# Nanobody recognition of a GNAT-family acetyltransferase

The target was a GNAT-family acetyltransferase from Geomicrobium sp. JCM 19055.

Target sequence, possibly one domain of the protein: MDANDQLIGFIYGYTSKPGQADHEQFKTTLNKDLYDQWLHHCFVITGIVIHPTIRRKKIVRYLIEHITNVVRHKTAILTLELSNKKDRNLYKQLGWDLICDHHYPSSIIKPFVIMGKQLQSTPQLTSQA

Starting nanobody, numbered sequentially rather than by an antibody scheme: QVQLQESGGGLVQPGGSLRLSCAASGRTLSLYNASWFRQAPGKEREFVAVAAARGGSTFYADSVQGRFTVSRDDAKNTVYLQMNSLKPEDTAVYYCAIEPPLPYDDDDRYWGQGTQVTVSA

Co-folded model of the target and the binder:
């Protein structure tokens, strides 16, 4: 998990691993091909906290680009409510793909989307995260 | 319909402690970032602490690091702010807020009504 502890905000997440509650829910939601493509070496972006006096668009873009450039995972995913068309369009513009639009976290009856980004492939040895 | 209700504020002497509570209705709090902000008279609202969604990490403003602890009780759908070693500079109205874990716009944030904390006024 990373945090960017700057005056302007923080972004955080974790490595998705089998056995985690959220990982198993993703596995249930995605068919096998999508699960295999997206969840084996995956960083899940969990959230962003931004100072309330700062323009959020530029900072969100900066933090998302930063974390995806520093993690060593092959993919990153995030989730947001399906009804949040503005943010879905933003992440699409940042190069994120819509993976699924029918994710229902176990305590929520509203549909969520799962969005993902293939991270830069590099020919390097796998390391423990 | 989301409603957030803060409680636990009051008057306390420097060095004292208070515990703020924020009870949520209309949303399952564990799926949201739950945060505390504060606003002193004549100042802009400032970040204090956040408890990340789904039992994730906590983060604090530098001015409160080591003195304040944010936590949540999912069974009560409530987030707390334990404030220790209080200083006159901590005097403010404290607001809780929730937002989706990946907020993009301030419109995604819901605010409570606020609770006053006064340190040896």
């Amino acid at each position: 998990m990373d945090a960017n502890d700057q005056l302007i905000g923080f972004i955080y997440g974790y490595t998705s691993k089998p056995g985690q509650a959220d990982h198993e829910q993703f596995k249930t939601t995605l068919n096998k091909d999508l699960y295999d493509q997206w969840l084996h070496h995956c960083f899940v972006i969990t959230g962003i906290v931004i100072h309330p006096t700062i323009r959020r668009k530029k900072i969100v873009r900066y933090l998302i680009e930063h974390i995806t450039n520093v993690v060593r995972h092959k993919t990153a995913i995030l989730t947001l409510e399906l009804s949040n068309k503005k943010d879905r369009n933003l992440y699409k513009q940042l190069g994120w793909d819509l993976i699924c639009d029918h994710h229902y976290p176990s305590s929520i009856i509203k549909p969520f989307v799962i969005m993902g980004k293939q991270l830069q492939s590099t020919p390097q040895l796998t390391s423990q995260a | 319909q989301v409603q957030l209700q803060e409680s636990g504020g009051g008057l306390v002497q420097p060095g004292g402690s208070l515990r703020l509570s924020c009870a949520a209705s209309g949303r399952t709090l564990s799926l949201y970032n739950a945060s505390w902000f504060r606003q002193a008279p004549g100042k802009e609202r400032e970040f204090v602490a956040v408890a990340a969604a789904r039992g994730g990490s906590t983060f604090y403003a530098d001015s409160v690091q080591g003195r304040f602890t944010v936590s949540r009780d999912d069974a009560k759908n409530t987030v707390y702010l334990q404030m220790n070693s209080l200083k006159p500079e901590d005097t403010a109205v404290y607001y809780c807020a929730i937002e989706p874990p990946l907020p993009y716009d301030d419109d995604d944030r819901y605010w409570g009504q606020g609770t006053q904390v006064t340190v040896s006024a």

All structures and binding outcomes described here were computed rather than measured.

## Round 1: Phe59→Ile

Predicted binding to the target was preserved under Phe59→Ile, a mutation in the binder's CDR2. The starting design had no reliable modelled pose, so the contacts of Phe59 were unknown. Ile59 lay against the target's strand residues Phe10 and Tyr12, a reasonable setting for a branched hydrocarbon, but this brought no evident advantage. The starting design remained the running best.

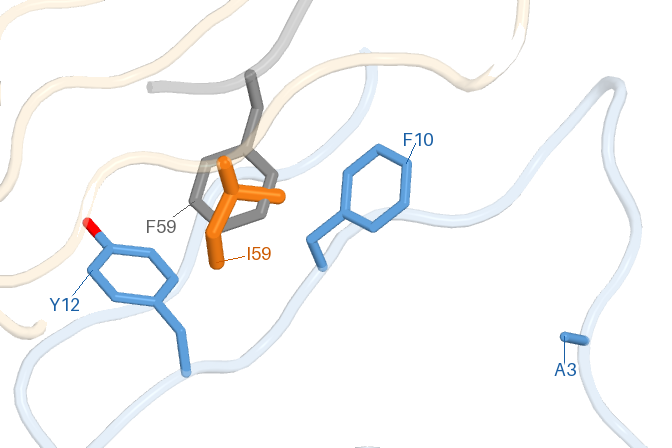
Phe59→Ile near target Phe10 and Tyr12, with the old side chain in gray, the new one in orange and target residues in blue. These views use one predicted model apiece and draw its polar contacts as dashes; the description keeps to bonds found in a majority of the models.

## Round 2: Tyr104→His

Tyr104→His, in CDR3, appeared to have no effect on predicted binding. Histidine offered a smaller, more polar ring, but the model placed the binder confidently with neither residue, leaving no contacts to compare. Tyr104 was retained.

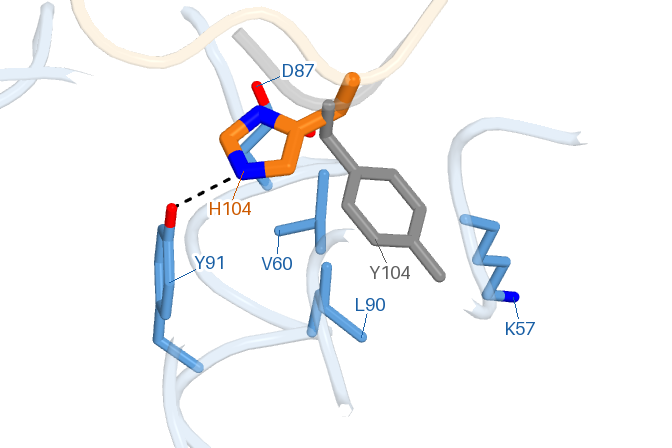
Tyr104→His, with target Val60, Asp87, Leu90 and Tyr91.

## Round 3: Arg27→Gln

The Arg27→Gln variant was predicted to bind about as well as the running best. The mutation removed a positive charge from CDR1 while keeping a polar side chain. The pose remained uncertain, so little could be inferred about that charge, and the mutation was dropped.

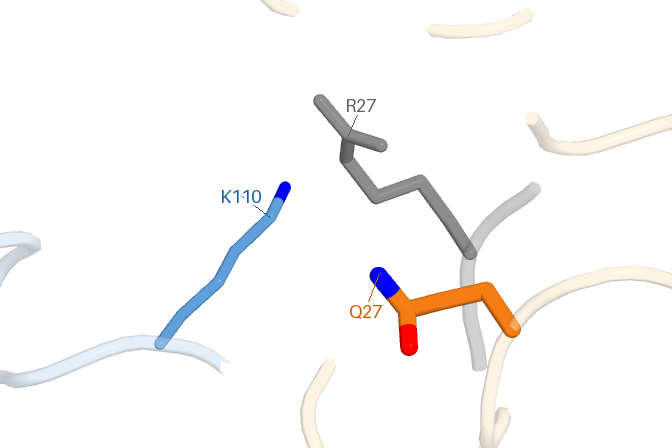
Arg27→Gln, with target Lys110.

## Round 4: Tyr32→Phe + Phe59→Tyr

The computed effect of Tyr32→Phe + Phe59→Tyr on binding was neutral. The pair removed a hydroxyl from CDR1 and added one to CDR2. Phe32 made no consistent contact with the target, while Tyr59 rested on target Phe10 and Tyr12, as isoleucine had. That aromatic patch seemed to accept either shape without rewarding it. Neither mutation was kept.

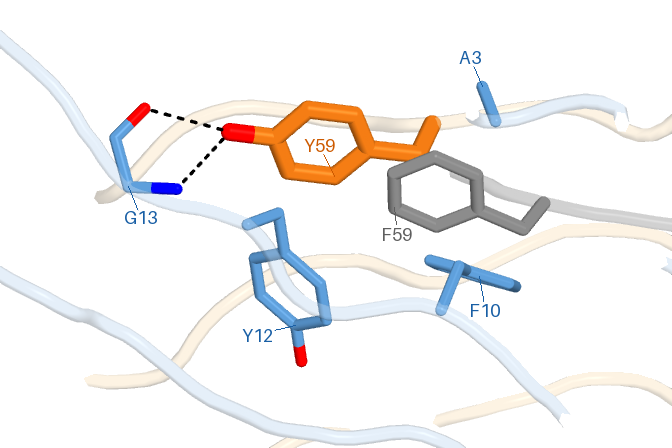
The Phe59→Tyr mutation, with target Phe10, Tyr12 and Gly13.

## Round 5: Pro101→Ser

Predicted binding improved under Pro101→Ser, in CDR3. Where the proline design had lacked a dependable pose, Ser101 hydrogen-bonded to the backbone of target Thr46, and its own main chain paired with that of target Ile48.

Both partners belong to a target strand. Proline has no amide hydrogen to donate and restricts backbone geometry, whereas serine supplies that hydrogen along with a compact hydroxyl side chain. Together these features probably let CDR3 settle closely along the strand. The variant became the running best.

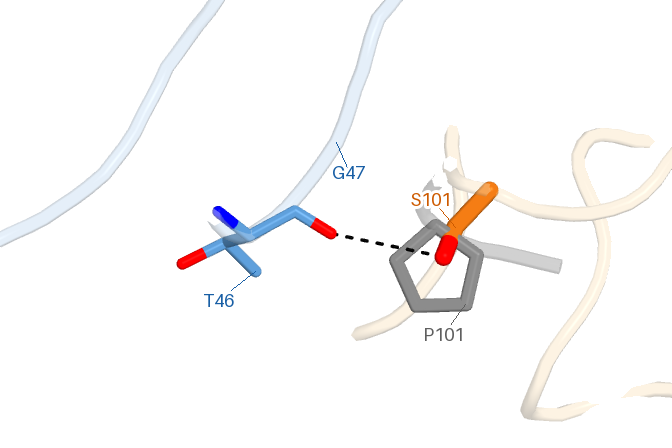
Pro101→Ser, with target Thr46 and Gly47.

## Round 6: Pro103→Phe + Asp106→Ser

Pro103→Phe + Asp106→Ser appeared to leave predicted binding unchanged. In CDR3, Pro103 had touched target Ile48, and Asp106 had lain against target Arg56 in a salt bridge. Phe103 now leaned on Arg56 instead, while binder Tyr104, Asp105 and Ser106 formed backbone hydrogen bonds with target Asp87. The new bonds may simply have offset the lost ion pair and strand contact. Both mutations were set aside.

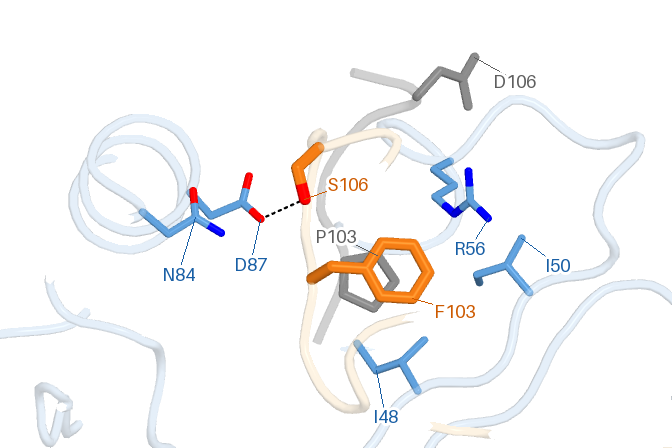
Pro103→Phe + Asp106→Ser, with target Ile48, Arg56 and Asp87.

## Round 7: Tyr104→Pro + Asp105→Arg

The Tyr104→Pro + Asp105→Arg variant was predicted to bind far more avidly than the running best. Previously, binder Tyr104 had contacted target Val60, Leu90, Tyr91 and Leu94, and binder Asp105 had formed salt bridges with target Lys57 and Lys86.

With the mutations, the pose shifted. Pro104 sat against the target's strand residues Ile48 and Ile50, while binder Pro103 took up contacts with the helical residues Val60, Asp87 and Tyr91. Arg105 lay along target Asp87 and formed a salt bridge with it.

Consecutive prolines plausibly stiffened CDR3 into a shape that fitted between strand and helices, with arginine supplying a complementary charge. Because the mutations arrived together, the gain could not be assigned to either. Both were carried forward in the new running best.

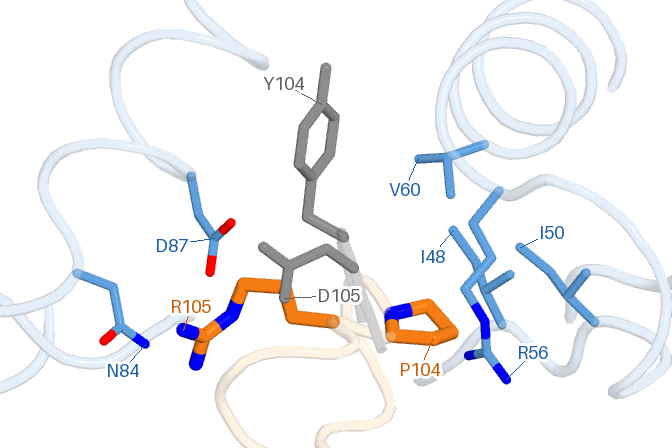
Tyr104→Pro + Asp105→Arg, with the old binder laid onto the new pose, beside target Ile48, Ile50, Val60 and Asp87.

## Round 8: Pro104→Gly

The predicted effect of Pro104→Gly was strongly detrimental. Pro104 had covered target Ile48 and Ile50, and with glycine the model no longer settled on a pose. Glycine removes nonpolar surface and frees the backbone, and either loss could have mattered. Since tyrosine had supported a different pose, proline was not the only residue able to make contacts here. Pro104 stayed.

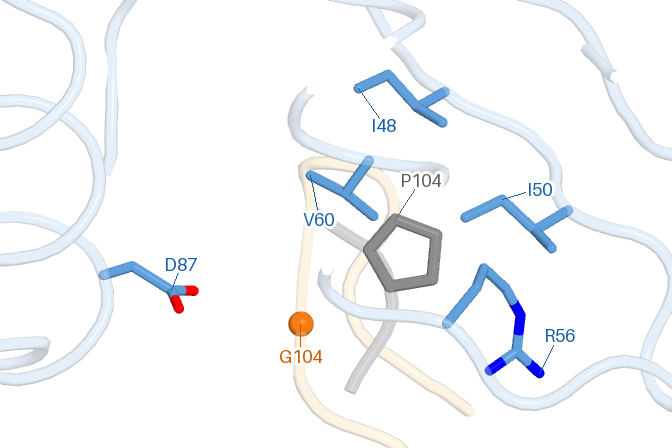
Pro104→Gly, with target Ile48, Ile50 and Val60.

## Round 9: Asn33→Leu

Predicted binding was severely impaired under Asn33→Leu, in CDR1. Asn33 had hydrogen-bonded to the backbone of target Ile48. Leucine, similar in size but nonpolar, instead pressed against target Tyr12, Gly47 and Val49.

The effects reached CDR3. Binder Leu102 lost its backbone hydrogen bond to target Tyr91, and Arg105 no longer packed against target Asp87, although Asp106 gained contact with target Arg56. The likely lesson was that added hydrophobic contact could not replace a polar partner for the strand's backbone. Asn33 was retained.

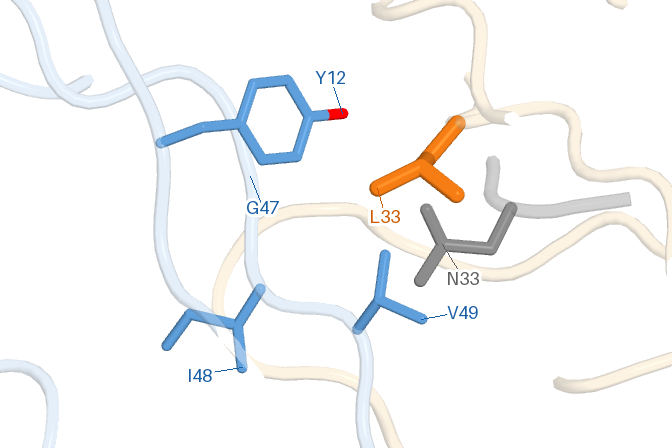
Asn33→Leu, with target Tyr12, Gly47, Ile48 and Val49.

## Round 10: Thr28→His

Thr28→His, in CDR1, appeared to make no difference to predicted binding. Thr28 had no persistent contact with the target, and the larger histidine only grazed target Ser107 and Ile108. The position seemed too peripheral for this change to matter, and the running best stood.

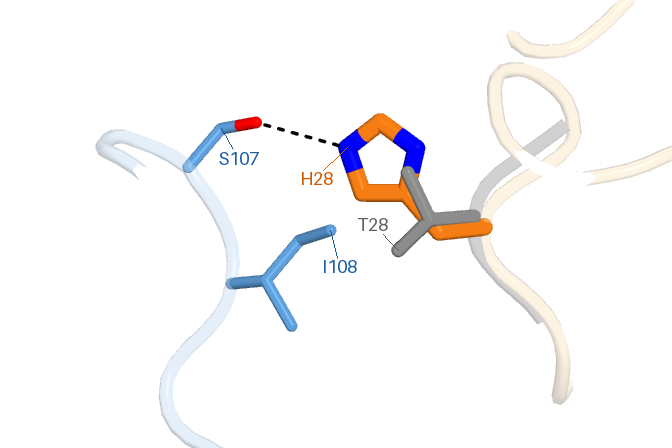
Thr28→His, with target Ser107 and Ile108.

## Round 11: Ser101→Lys

The Ser101→Lys variant was predicted to bind far less avidly than the running best. Serine had hydrogen-bonded to the main chain of target Thr46 and Ile48, whereas lysine yielded no trustworthy pose. Unlike proline, lysine has a backbone amide hydrogen, so that feature alone was evidently insufficient. Its long, charged side chain probably could not be accommodated so close to the strand. Ser101 was kept.

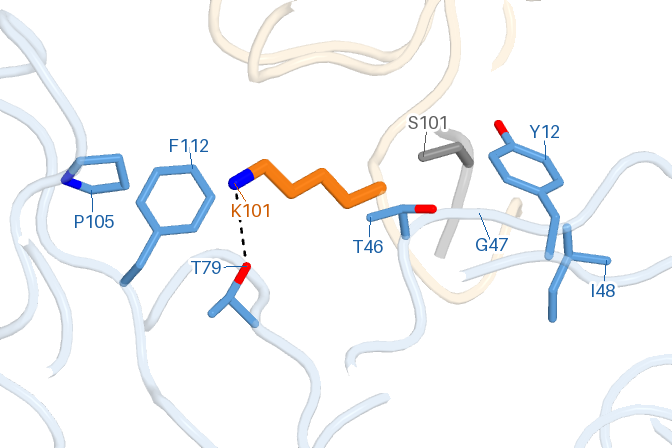
Ser101→Lys, with target Thr46, Gly47 and Ile48.

## Round 12: Leu102→Ser

The computed effect of Leu102→Ser on binding was highly unfavorable. Leu102, in CDR3, had nestled against the target's strand residues Ile45, Thr46, Gly47, Ile48 and Leu78, and made a backbone hydrogen bond with target Tyr91. With serine, the binder could not be placed with confidence. A short polar side chain would leave this largely nonpolar site unfilled, which suggested that leucine served as an anchor. The mutation was discarded.

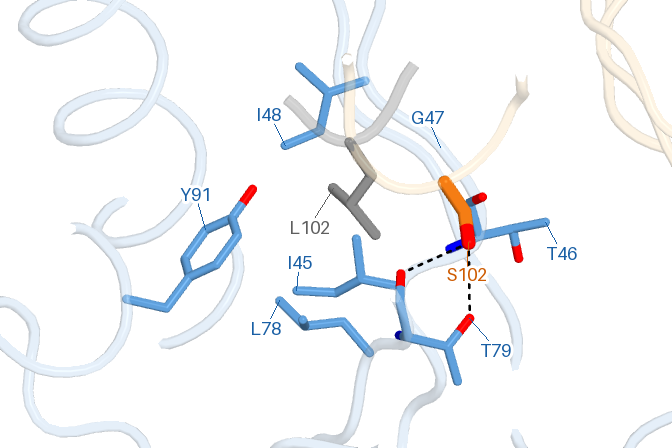
Leu102→Ser, with target Ile45, Ile48, Leu78 and Tyr91.

## Round 13: Ala52→Val + Arg105→Asp

Predicted binding was greatly weakened under Ala52→Val + Arg105→Asp. In CDR2, Val52 touched target Tyr12 as alanine had, but neighboring Ala53 lost its backbone hydrogen bond to that residue. In CDR3, Asp105 formed a salt bridge with target Lys86 but sat close to the like charge of target Asp87, formerly the partner of Arg105. New contacts from binder Phe59, Asp106 and Arg109 to target Tyr12, Arg56 and Pro52, respectively, did not compensate.

Aspartate had been accommodated at position 105 in the earlier pose, so any repulsion probably depended on the loop's new placement. Crowding by valine was also possible, and the two causes could not be separated. Neither mutation was adopted.

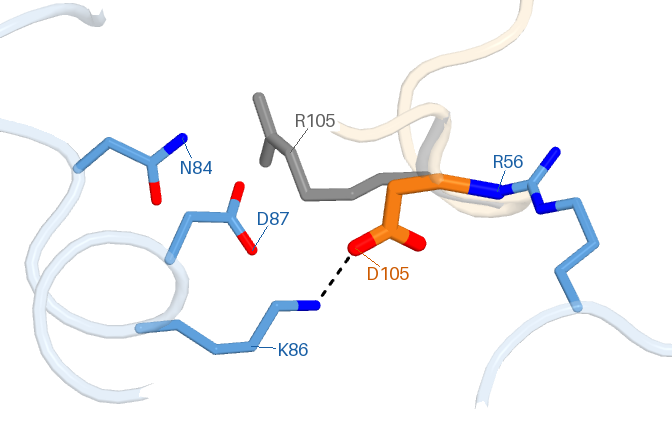
The Arg105→Asp mutation, with target Lys86 and Asp87.

## Round 14: Leu31→Tyr

Leu31→Tyr, in CDR1, appeared to improve predicted binding. Leucine had reached only target Phe112, while tyrosine kept that contact and extended to the target's loop residues Pro105 and Ile108. Its broad ring probably covered this nonpolar patch more fully.

Binder Asn33, Ala52 and Phe59 also gained contact with target Val49. The salt bridge from binder Asp106 to target Arg56 disappeared, apparently an affordable loss. The variant became the running best.

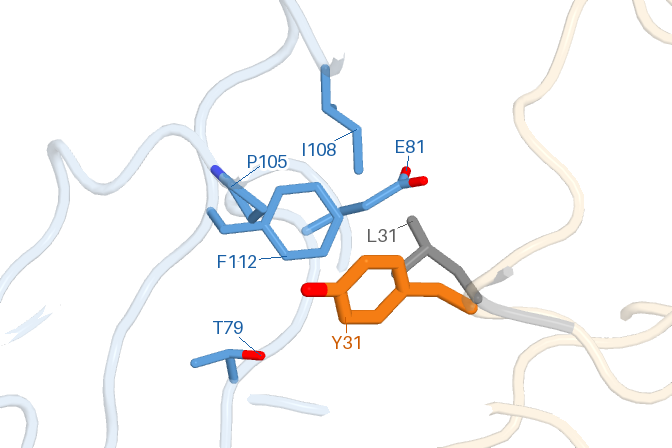
Leu31→Tyr, with target Pro105, Ile108 and Phe112.

## Round 15: Thr28→Phe

The Thr28→Phe variant was expected to bind about as well as the running best. Thr28 now brushed target Ile108, and phenylalanine made fuller contact with it. The salt bridge between binder Asp106 and target Arg56 also returned. These additions did not explain the unchanged outcome, although it agreed with the earlier indifference to histidine. Thr28 was retained.

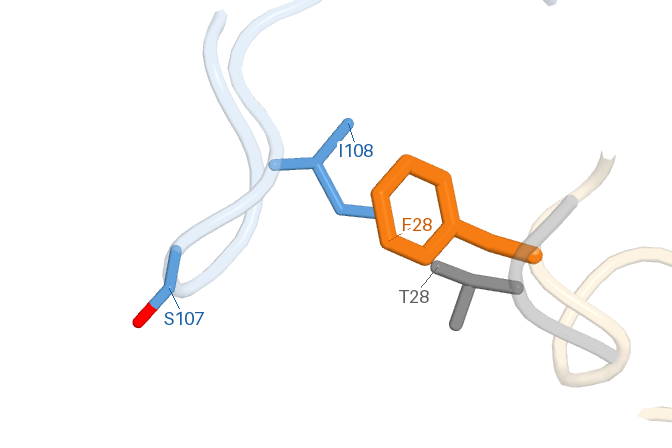
Thr28→Phe, with target Ser107 and Ile108.

## The resulting design

The best design came from round 14 and carried Leu31→Tyr + Pro101→Ser + Tyr104→Pro + Asp105→Arg. It was predicted to bind far better than the starting nanobody, with a confidently modelled interface.

Final sequence: QVQLQESGGGLVQPGGSLRLSCAASGRTLSYYNASWFRQAPGKEREFVAVAAARGGSTFYADSVQGRFTVSRDDAKNTVYLQMNSLKPEDTAVYYCAIEPSLPPRDDDRYWGQGTQVTVSA

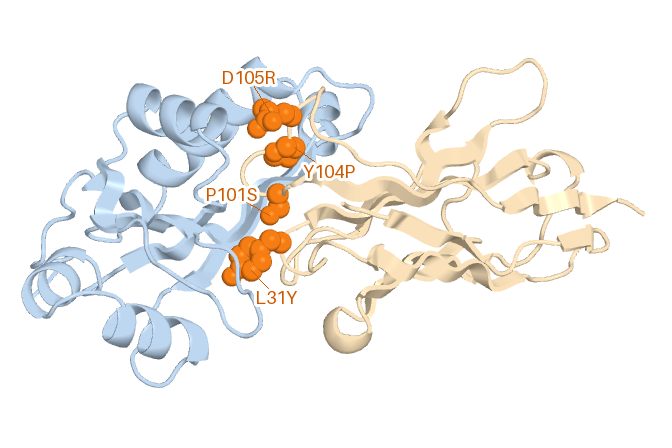
The whole final complex, with the target in pale blue, the binder in pale orange and side chains that differ from the start as orange spheres.

## What the target asks of a binder

The predictions favored close recognition of the target strand from Ile45 to Ile50. This called for small, polar Ser101 pairing with the backbone of target Ile48, Asn33 hydrogen-bonding to the same residue, and hydrophobic Leu102 and Pro104 covering the strand's nonpolar surface. Binder Pro103 reached the adjoining helices at Val60 and Tyr91, while aromatic Tyr31 covered target Pro105, Ile108 and Phe112.

Around this core, the final model paired binder Arg105 with target Asp87, binder Arg54 with target Asp22, binder Glu99 with target Arg56, and binder Asp107 with target Lys86. None of these salt bridges was tested in isolation. Extra contact at binder position 28 and substitutions at 59 brought no predicted gain, though 59 was varied only in the starting design.

The predictions disfavored proline or lysine at binder position 101, a small polar residue at 102, glycine at 104 and leucine in place of Asn33. More tentatively, they argued against an acidic residue at 105 facing target Asp87, at least alongside a bulkier residue at binder position 52.